# Mutational trials on a minibinder for a RusA family endodeoxyribonuclease

The target was a RusA family crossover junction endodeoxyribonuclease.

Target sequence: MKWEDQNRVEWFIRSQLRGVRIKKPVIMVYTWYEPNRKRDLDNISSYGRKVIQDALVHCGVIHNDGWKQILGFYDRFYVDRKEPRIEVVILEDE

Starting binder sequence: QKKEEEYKKRLYAEFKEQLEKSKLPKEVQEEVFKIYVKKVEKYEKKGKKAPKAFLLSLFKKKQ

The predicted pose of the binder on its target:
Amino acid sequence: MKWEDQNRVEWFIRSQLRGVRIKKPVIMVYTWYEPNRKRDLDNISSYGRKVIQDALVHCGVIHNDGWKQILGFYDRFYVDRKEPRIEVVILEDE
Amino acid sequence: QKKEEEYKKRLYAEFKEQLEKSKLPKEVQEEVFKIYVKKVEKYEKKGKKAPKAFLLSLFKKKQ
Repeated sequence: MKWEDQNRVEWFIRSQLRGVRIKKPVIMVYTWYEPNRKRDLDNISSYGRKVIQDALVHCGVIHNDGWKQILGFYDRFYVDRKEPRIEVVILEDE
Repeated sequence: QKKEEEYKKRLYAEFKEQLEKSKLPKEVQEEVFKIYVKKVEKYEKKGKKAPKAFLLSLFKKKQ
């Protein structure tokens, strides 16, 4: 399960952030579009953030997901039954 | 000083256009833009070039 999710995320990264290498620290802004309100927000965001950040490291977009590279994150949660998705904004912060 | 303000206007216009294309909720676009403006101002005080922003959309499997 986890590696399948990471492979899917890596596909989106390679198609949307081709050649992007961020050397500066970043702030992550996550907008989570869930299909309903049944899942706990902590479960959604903690798992999703881990998968996304691991994929970003594996694709080389960021060097690592440690404290010096990722300075923080913001989360907003919405419901979209038609198109569940995650929108990510990565902002340089240094 | 006039060049710096023109530079910032161009940066903000470009980022706002990027956010509009993203189809993020208007509330989120406004929040992200405010964060970006704060970072640009912080970098300006330090004499650094403006920070970059990158957008990524991740769609879940339809079922």

All structures and binding outcomes described here were predicted computationally, and none was measured by experiment.

## Trial 1

Mutating binder phenylalanine 15 to tyrosine, leucine 55 to glutamine and leucine 58 to tryptophan was strongly disfavored by the calculation. Leu58 had nestled among target Val9, Phe12, Ile52 and Ile86, Leu55 had rested on target Val89, and Phe15 had been marginal. The mutant could not be placed reliably, so crowding by tryptophan and lost hydrophobic contact at 55 were only possible explanations. The starting sequence remained the working design.

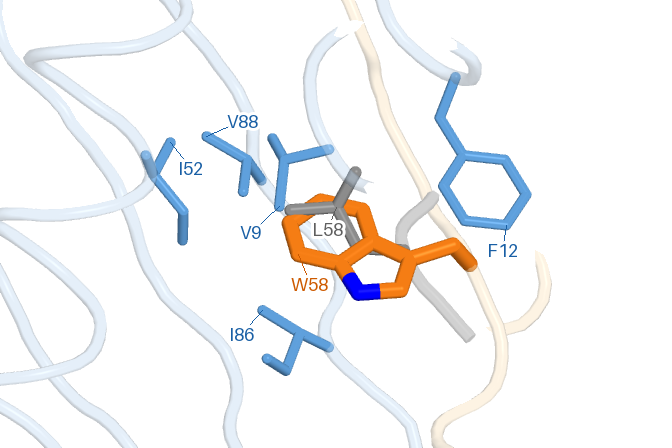
Leucine 58 to tryptophan (old side chain gray, new orange) among target Val9, Phe12, Ile52 and Ile86 (blue). Dashes in these pictures mark polar contacts in a single prediction; only those that persist from model to model count as bonds in the text.

## Trial 2

Lysine 23 to glycine with tyrosine 43 to alanine came out far ahead in the prediction, and both were kept. Alanine gave up tyrosine's hydrogen bond to the backbone of target Glu94 but still touched that residue, as binder Lys42 now did. Loop position 23 stayed peripheral. A more adaptable loop or less bulk beside Glu94 may have helped.

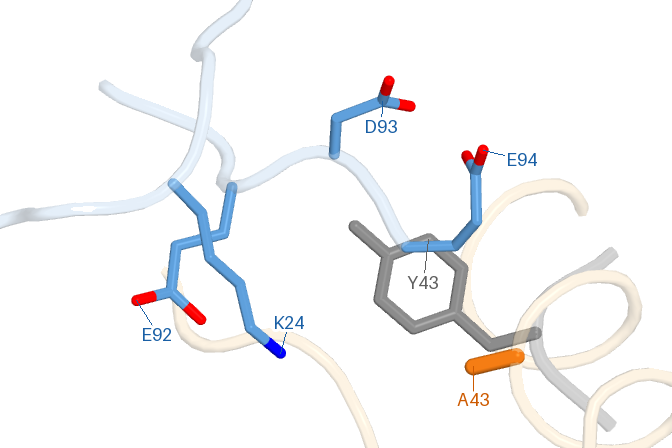
Tyrosine 43 to alanine near target Glu92, Asp93 and Glu94.

## Trial 3

The calculation heavily disfavored glutamate 27 to tryptophan combined with lysine 61 to glutamate. Trp27 leaned on target Arg76, abandoning the hydrogen bond to target Tyr78, while Glu61 largely lost contact with target Arg8 despite their opposite charges. Either loss could have contributed.

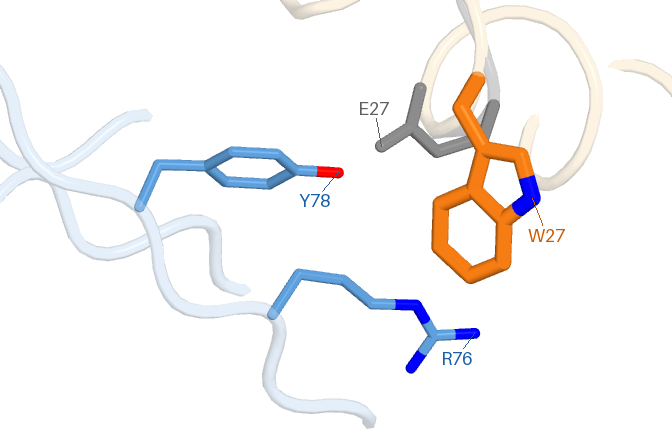
Glutamate 27 to tryptophan beside target Arg76 and Tyr78.

## Trial 4

Isoleucine 35 to methionine and glutamate 44 to alanine were favored together and entered the working design. From the binder's second helix, Met35 retained contact with target Tyr74 and Leu91 and also reached Val29, suggesting that a longer, flexible chain suited this hydrophobic patch. Position 44 had no lasting contact before or after, although nearby Lys42 gained a salt bridge to target Glu94.

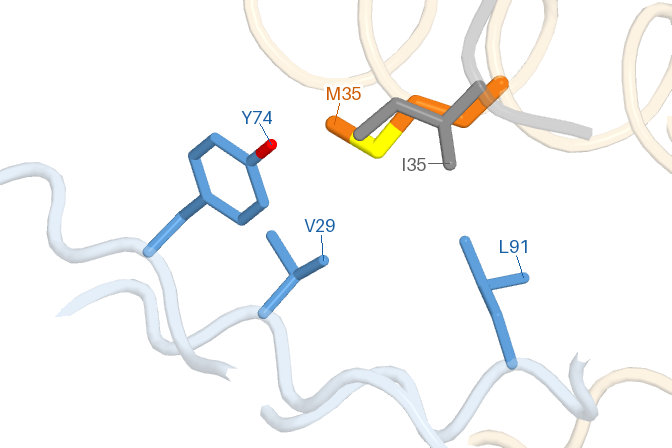
Isoleucine 35 to methionine with target Val29, Tyr74 and Leu91.

## Trial 5

With phenylalanine 54 to valine and leucine 58 to glutamine, the binder fell far behind. Both strand positions kept their backbone hydrogen bonds to the target. However, Val54 retained target Leu17 while losing Val20, Ile22 and Glu92, and polar Gln58 lost leucine's contacts in the pocket around target Phe12. Strand pairing apparently could not make up for lost hydrophobic burial.

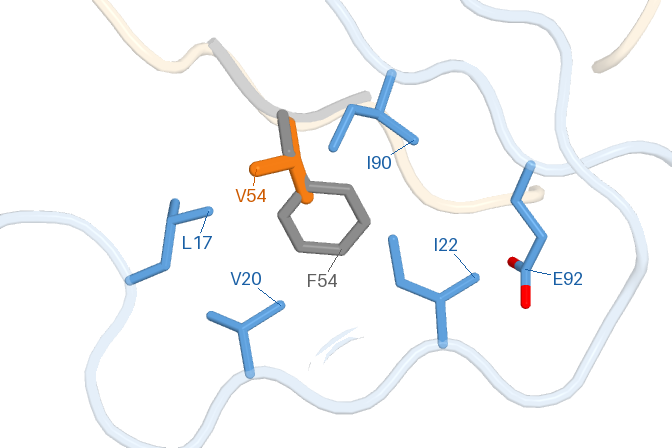
Phenylalanine 54 to valine near target Leu17, Val20 and Ile22.

## Trial 6

Glutamate 31 to asparagine plus lysine 46 to arginine left the prediction essentially unchanged, and neither was adopted. Neutral Asn31 lost the salt bridge to target Arg76, but binder Glu27 formed one, perhaps compensating. Either residue at 46 merely grazed target Glu94.

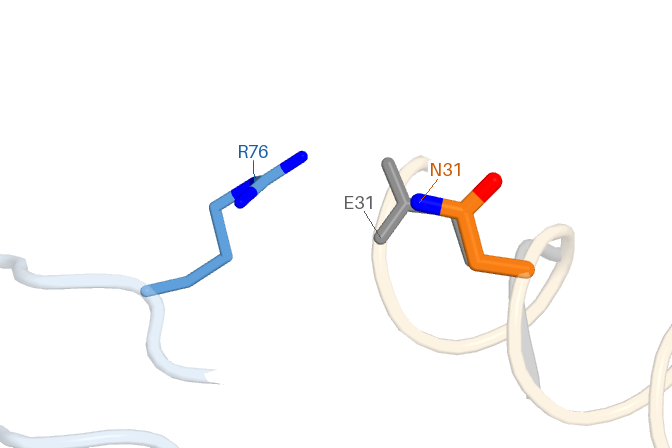
Glutamate 31 to asparagine beside target Arg76.

## Trial 7

Leucine 24 to isoleucine and phenylalanine 54 to tyrosine came out level with the working design, which was retained. Ile24 lay against target Glu87 as leucine had. Tyr54 added a hydrogen bond to target Glu92 and packing with Ile90 but lost Leu17, possibly an even exchange.

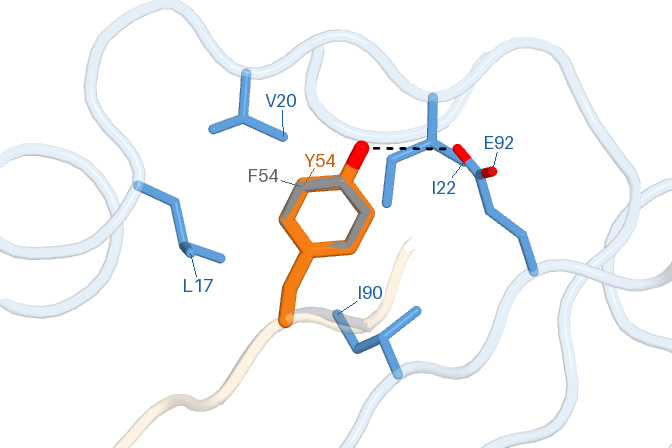
Phenylalanine 54 to tyrosine near target Leu17, Ile90 and Glu92.

## Trial 8

Changing glutamate 31 to tyrosine and alanine 43 to histidine was strongly disfavored. Tyr31 traded the salt bridge with target Arg76 for contact with Val29 and Tyr74, and binder Glu27 again took over the bridge. His43 hydrogen-bonded to the backbone of target Glu94, like the original tyrosine. Since trial 6 had tolerated the same bridge exchange, added bulk at either position seemed the likelier cause.

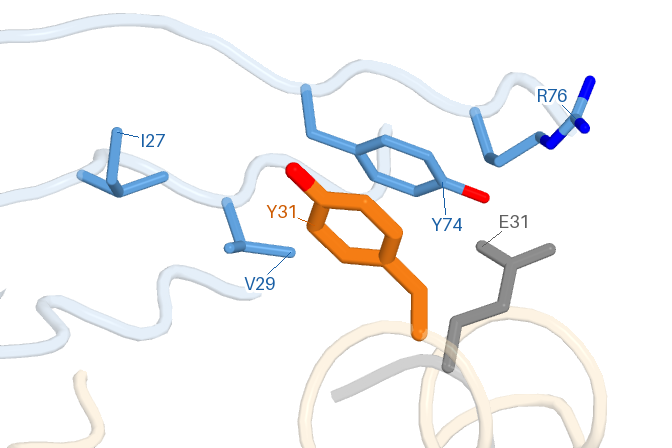
Glutamate 31 to tyrosine with target Val29, Tyr74 and Arg76.

## Trial 9

The calculation was indifferent to proline 25 to valine paired with lysine 39 to arginine, and the pair was dropped. Val25 lost target Thr31 but made a backbone hydrogen bond to Tyr33. Arg39 kept its charge yet lost the salt bridges to target Asp93 and Glu94, suggesting that these were dispensable or offset by gains elsewhere.

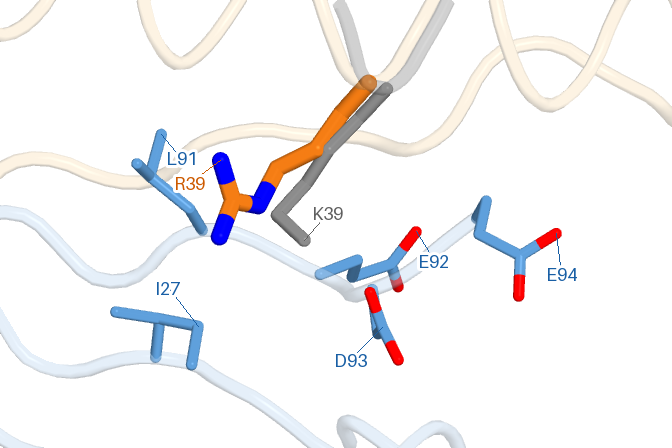
Lysine 39 to arginine near target Leu91, Asp93 and Glu94.

## Trial 10

Glycine 23 to tyrosine, phenylalanine 54 to tyrosine and leucine 56 to valine together came out behind. Tyr23 added packing against target Arg85 and Glu87, and Tyr54 again hydrogen-bonded to target Glu92. The shorter Val56 gained target Val88 but no longer reached Phe12 or Ile13 on the target helix, a loss that may have outweighed the additions.

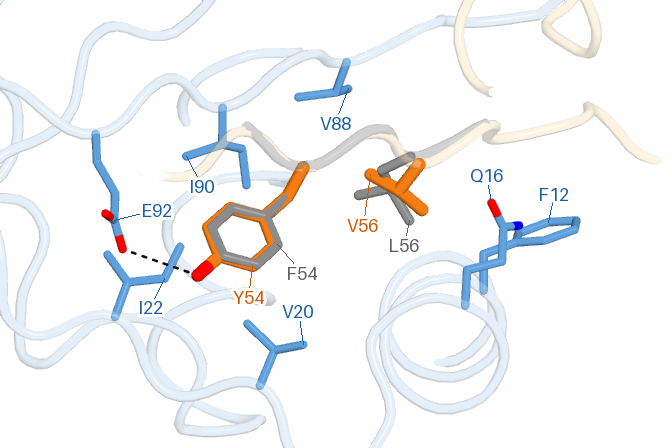
Phenylalanine 54 to tyrosine and leucine 56 to valine with target Phe12, Gln16, Val88 and Glu92.

## Trial 11

A variant carrying valine 28 to isoleucine and methionine 35 to histidine trailed by a wide margin. Ile28 preserved the contacts with target Arg76 and Tyr78. His35 held on to target Leu91 but lost Val29 and Tyr74, and binder Val32 also lost Val29. The polar ring probably suited this hydrophobic surface poorly.

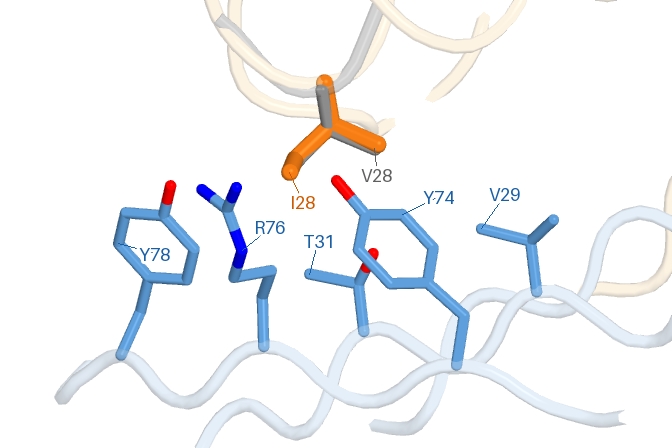
Valine 28 to isoleucine beside target Arg76 and Tyr78.

## Trial 12

Proline 25 to tryptophan with serine 57 to isoleucine was heavily disfavored. Proline had fitted against target Thr31, Tyr33 and Tyr78, whereas tryptophan found no stable contact, and neighboring binder Gly23 and Glu27 lost hydrogen bonds. Ile57, lacking a hydroxyl, touched target Glu87 without serine's hydrogen bond. Both the disturbed loop and this polar loss were plausible causes.

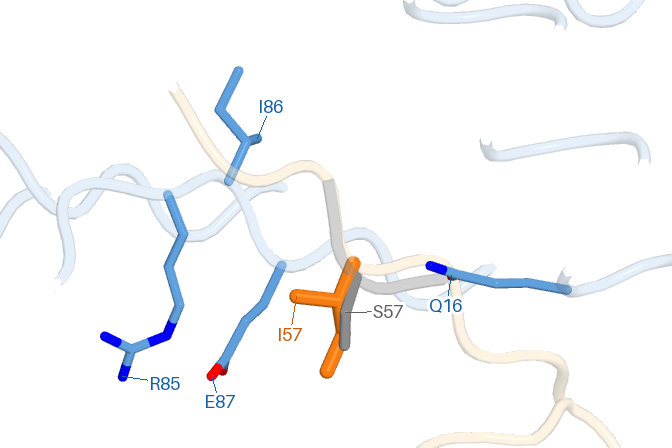
Serine 57 to isoleucine near target Gln16 and Glu87.

## Trial 13

The prediction placed valine 32 to isoleucine, lysine 52 to phenylalanine and phenylalanine 59 to isoleucine jointly behind the working design. Ile32 still met target Val29 and Val89, and Phe52 preserved the backbone bonding to target Glu92. Ile59 made a backbone hydrogen bond to target Arg8 but lost the ring's packing with Arg8, Val9, Phe12 and Ile86, the most evident candidate for the decline.

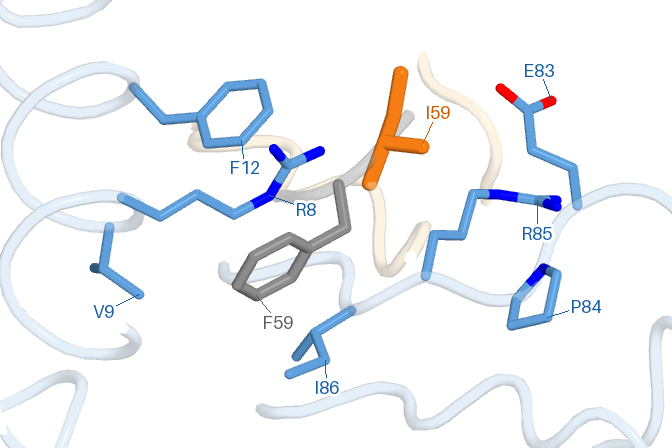
Phenylalanine 59 to isoleucine near target Arg8, Val9, Phe12 and Ile86.

## Trial 14

Valine 32 to isoleucine, this time with alanine 43 to tyrosine, came out far behind. Ile32 kept valine's partners. Tyr43 regained its hydrogen bond to the backbone of target Glu94, whose salt bridge with binder Lys39 gave way to one with Lys48. Alongside trials 2 and 8, this suggested that a ring at 43 was costly despite that bond, although no trial isolated it.

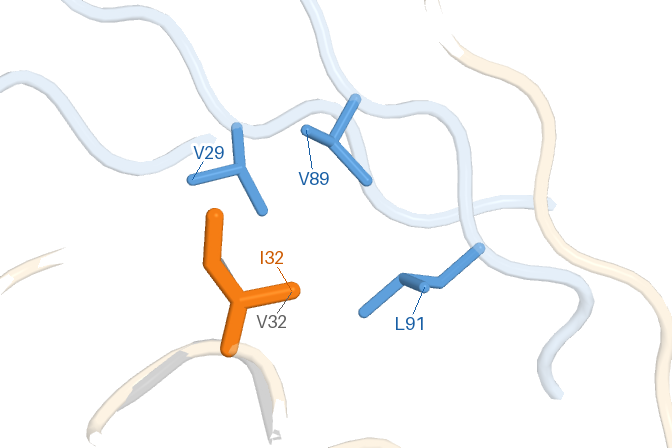
Valine 32 to isoleucine with target Val29, Val89 and Leu91.

## Trial 15

The calculation disfavored valine 32 to lysine together with alanine 43 to arginine. Lys32 left target Val29 and Val89 for a hydrogen bond to Thr31 and a salt bridge to Glu87, while Arg43 paired with target Asp93. The binder shifted, and its Gly23 and Pro25 lost contacts. The new charge pairs apparently did not repay this rearrangement.

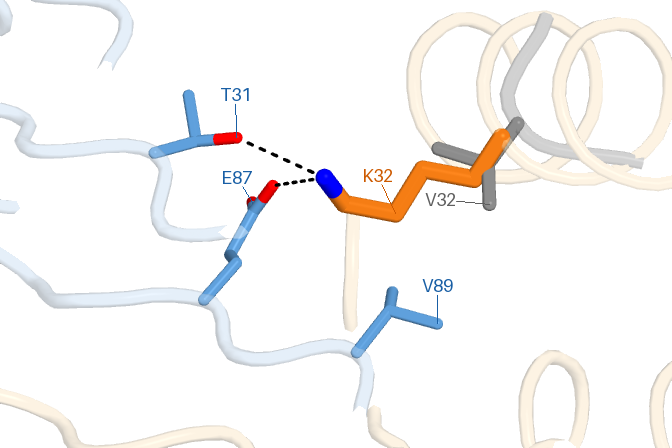
Valine 32 to lysine near target Thr31, Glu87 and Val89, with the old binder superposed on the new pose.

## Trial 16

Phenylalanine 15 to leucine, leucine 58 to phenylalanine and lysine 61 to tyrosine made no appreciable difference and were not kept. Phe58 held leucine's pocket contacts and added target Ile13 and Val88, but binder Leu56 lost Phe12 and Ile13, as though the side chains competed for room. Tyr61 exchanged a backbone hydrogen bond to target Glu83 for contact with Pro84, and Leu15 lay off the interface.

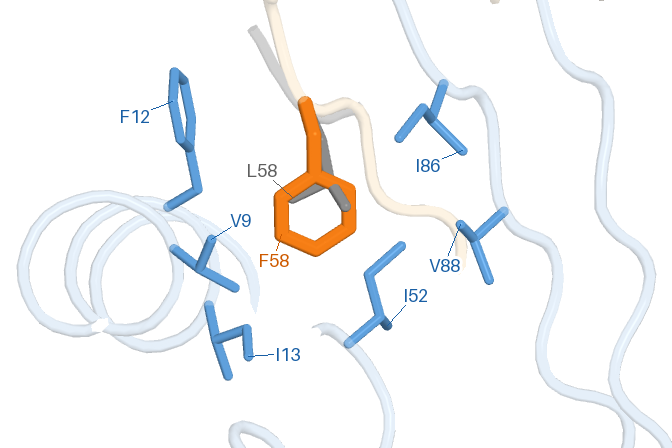
Leucine 58 to phenylalanine among target Val9, Phe12, Ile13, Ile52 and Ile86.

## Trial 17

Mutating proline 51 to tyrosine and lysine 60 to histidine put the binder far behind. Tyr51 extended from target Glu92 to Asp93 and Glu94, and His60, unlike the loosely placed lysine, formed a backbone hydrogen bond with target Pro84 and touched Arg85 and Ile86. Binder Lys39 and Lys42, however, lost their salt bridges to Glu94, possibly displaced by the tyrosine.

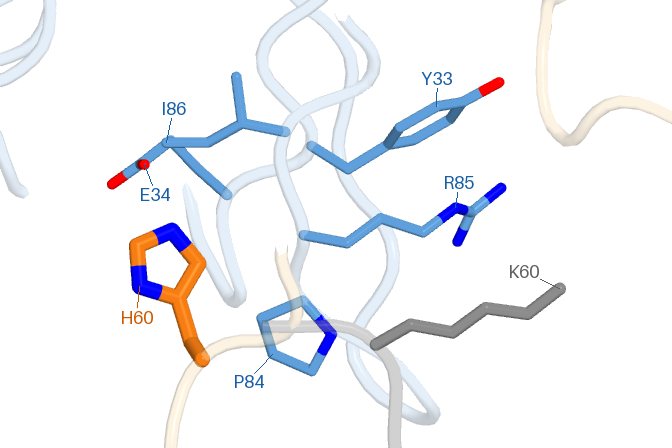
Lysine 60 to histidine near target Pro84, Arg85 and Ile86, with the old binder superposed on the new pose.

## Trial 18

Phenylalanine 33 to histidine, phenylalanine 54 to tyrosine and lysine 60 to proline came out ahead and were adopted. Tyr54 kept all of phenylalanine's partners, including target Leu17, while adding packing with Ile90 and a hydrogen bond to Glu92. Pro60 settled against target Pro84, perhaps stiffening the binder's tail, and position 33 remained outside the interface. Binder Glu27 also gained a salt bridge to target Arg76. Tyr54 had appeared before without a net gain, so credit belonged to the combination.

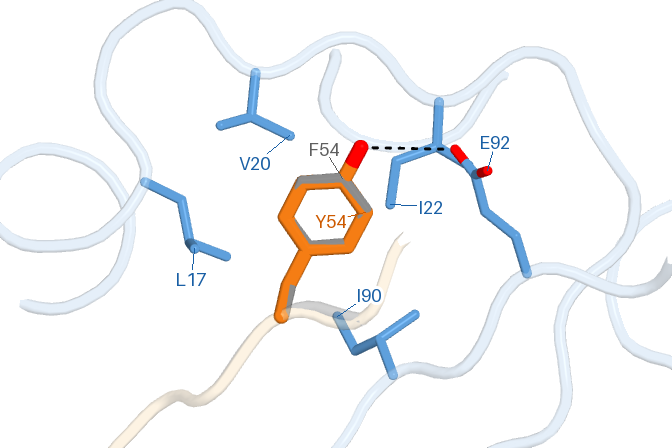
Phenylalanine 54 to tyrosine with target Leu17, Val20, Ile22, Ile90 and Glu92.

## Final design and predicted preferences

The working design after trial 18 was the best overall, far ahead of the start and with a confidently predicted interface. It carried Gly23, His33, Met35, Ala43, Ala44, Tyr54 and Pro60.

Final binder sequence: QKKEEEYKKRLYAEFKEQLEKSGLPKEVQEEVHKMYVKKVEKAAKKGKKAPKAYLLSLFPKKQ

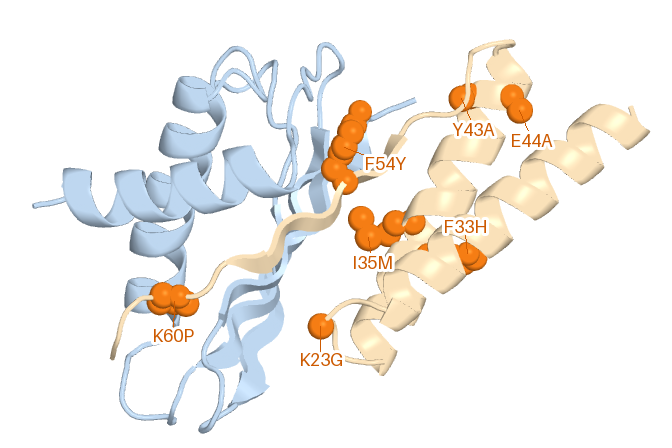
The final complex, with the target pale blue, the binder pale orange and side chains that differ from the start as orange spheres.

The predictions favored a binder strand whose residues 52, 54, 56 and 58 paired with the backbone of target Glu92, Ile90, Val88 and Ile86. Its preferred side chains were an aromatic at 54 against target Leu17, Val20 and Ile22, leucine at 56 to reach the target helix, and leucine or phenylalanine in the pocket at 58. The best design also retained Ser57 for its hydrogen bond to target Glu87 and Phe59 against target Phe12, followed by proline at 60.

Across the target's sheet, the calculation favored a compact binder loop with Gly23 and proline or valine at 25, then hydrophobic Val28, Val32 and Met35 on the helix. It also favored a binder glutamate at 27 or 31 facing target Arg76, and a small Ala43 near the target's acidic end, where binder Lys39 and Lys42 supplied complementary charge.

Disfavored variants had shortened the hydrophobic residues at binder positions 54, 56 or 59, placed polar residues at 32, 35 or 58, or introduced bulky rings at 25, 27, 31, 43 or 51, or tryptophan at 58. Because mutations were always combined, these assignments remained inferences. In general, an extra hydrogen bond or salt bridge did not improve predicted binding when it came at the cost of the existing hydrophobic fit.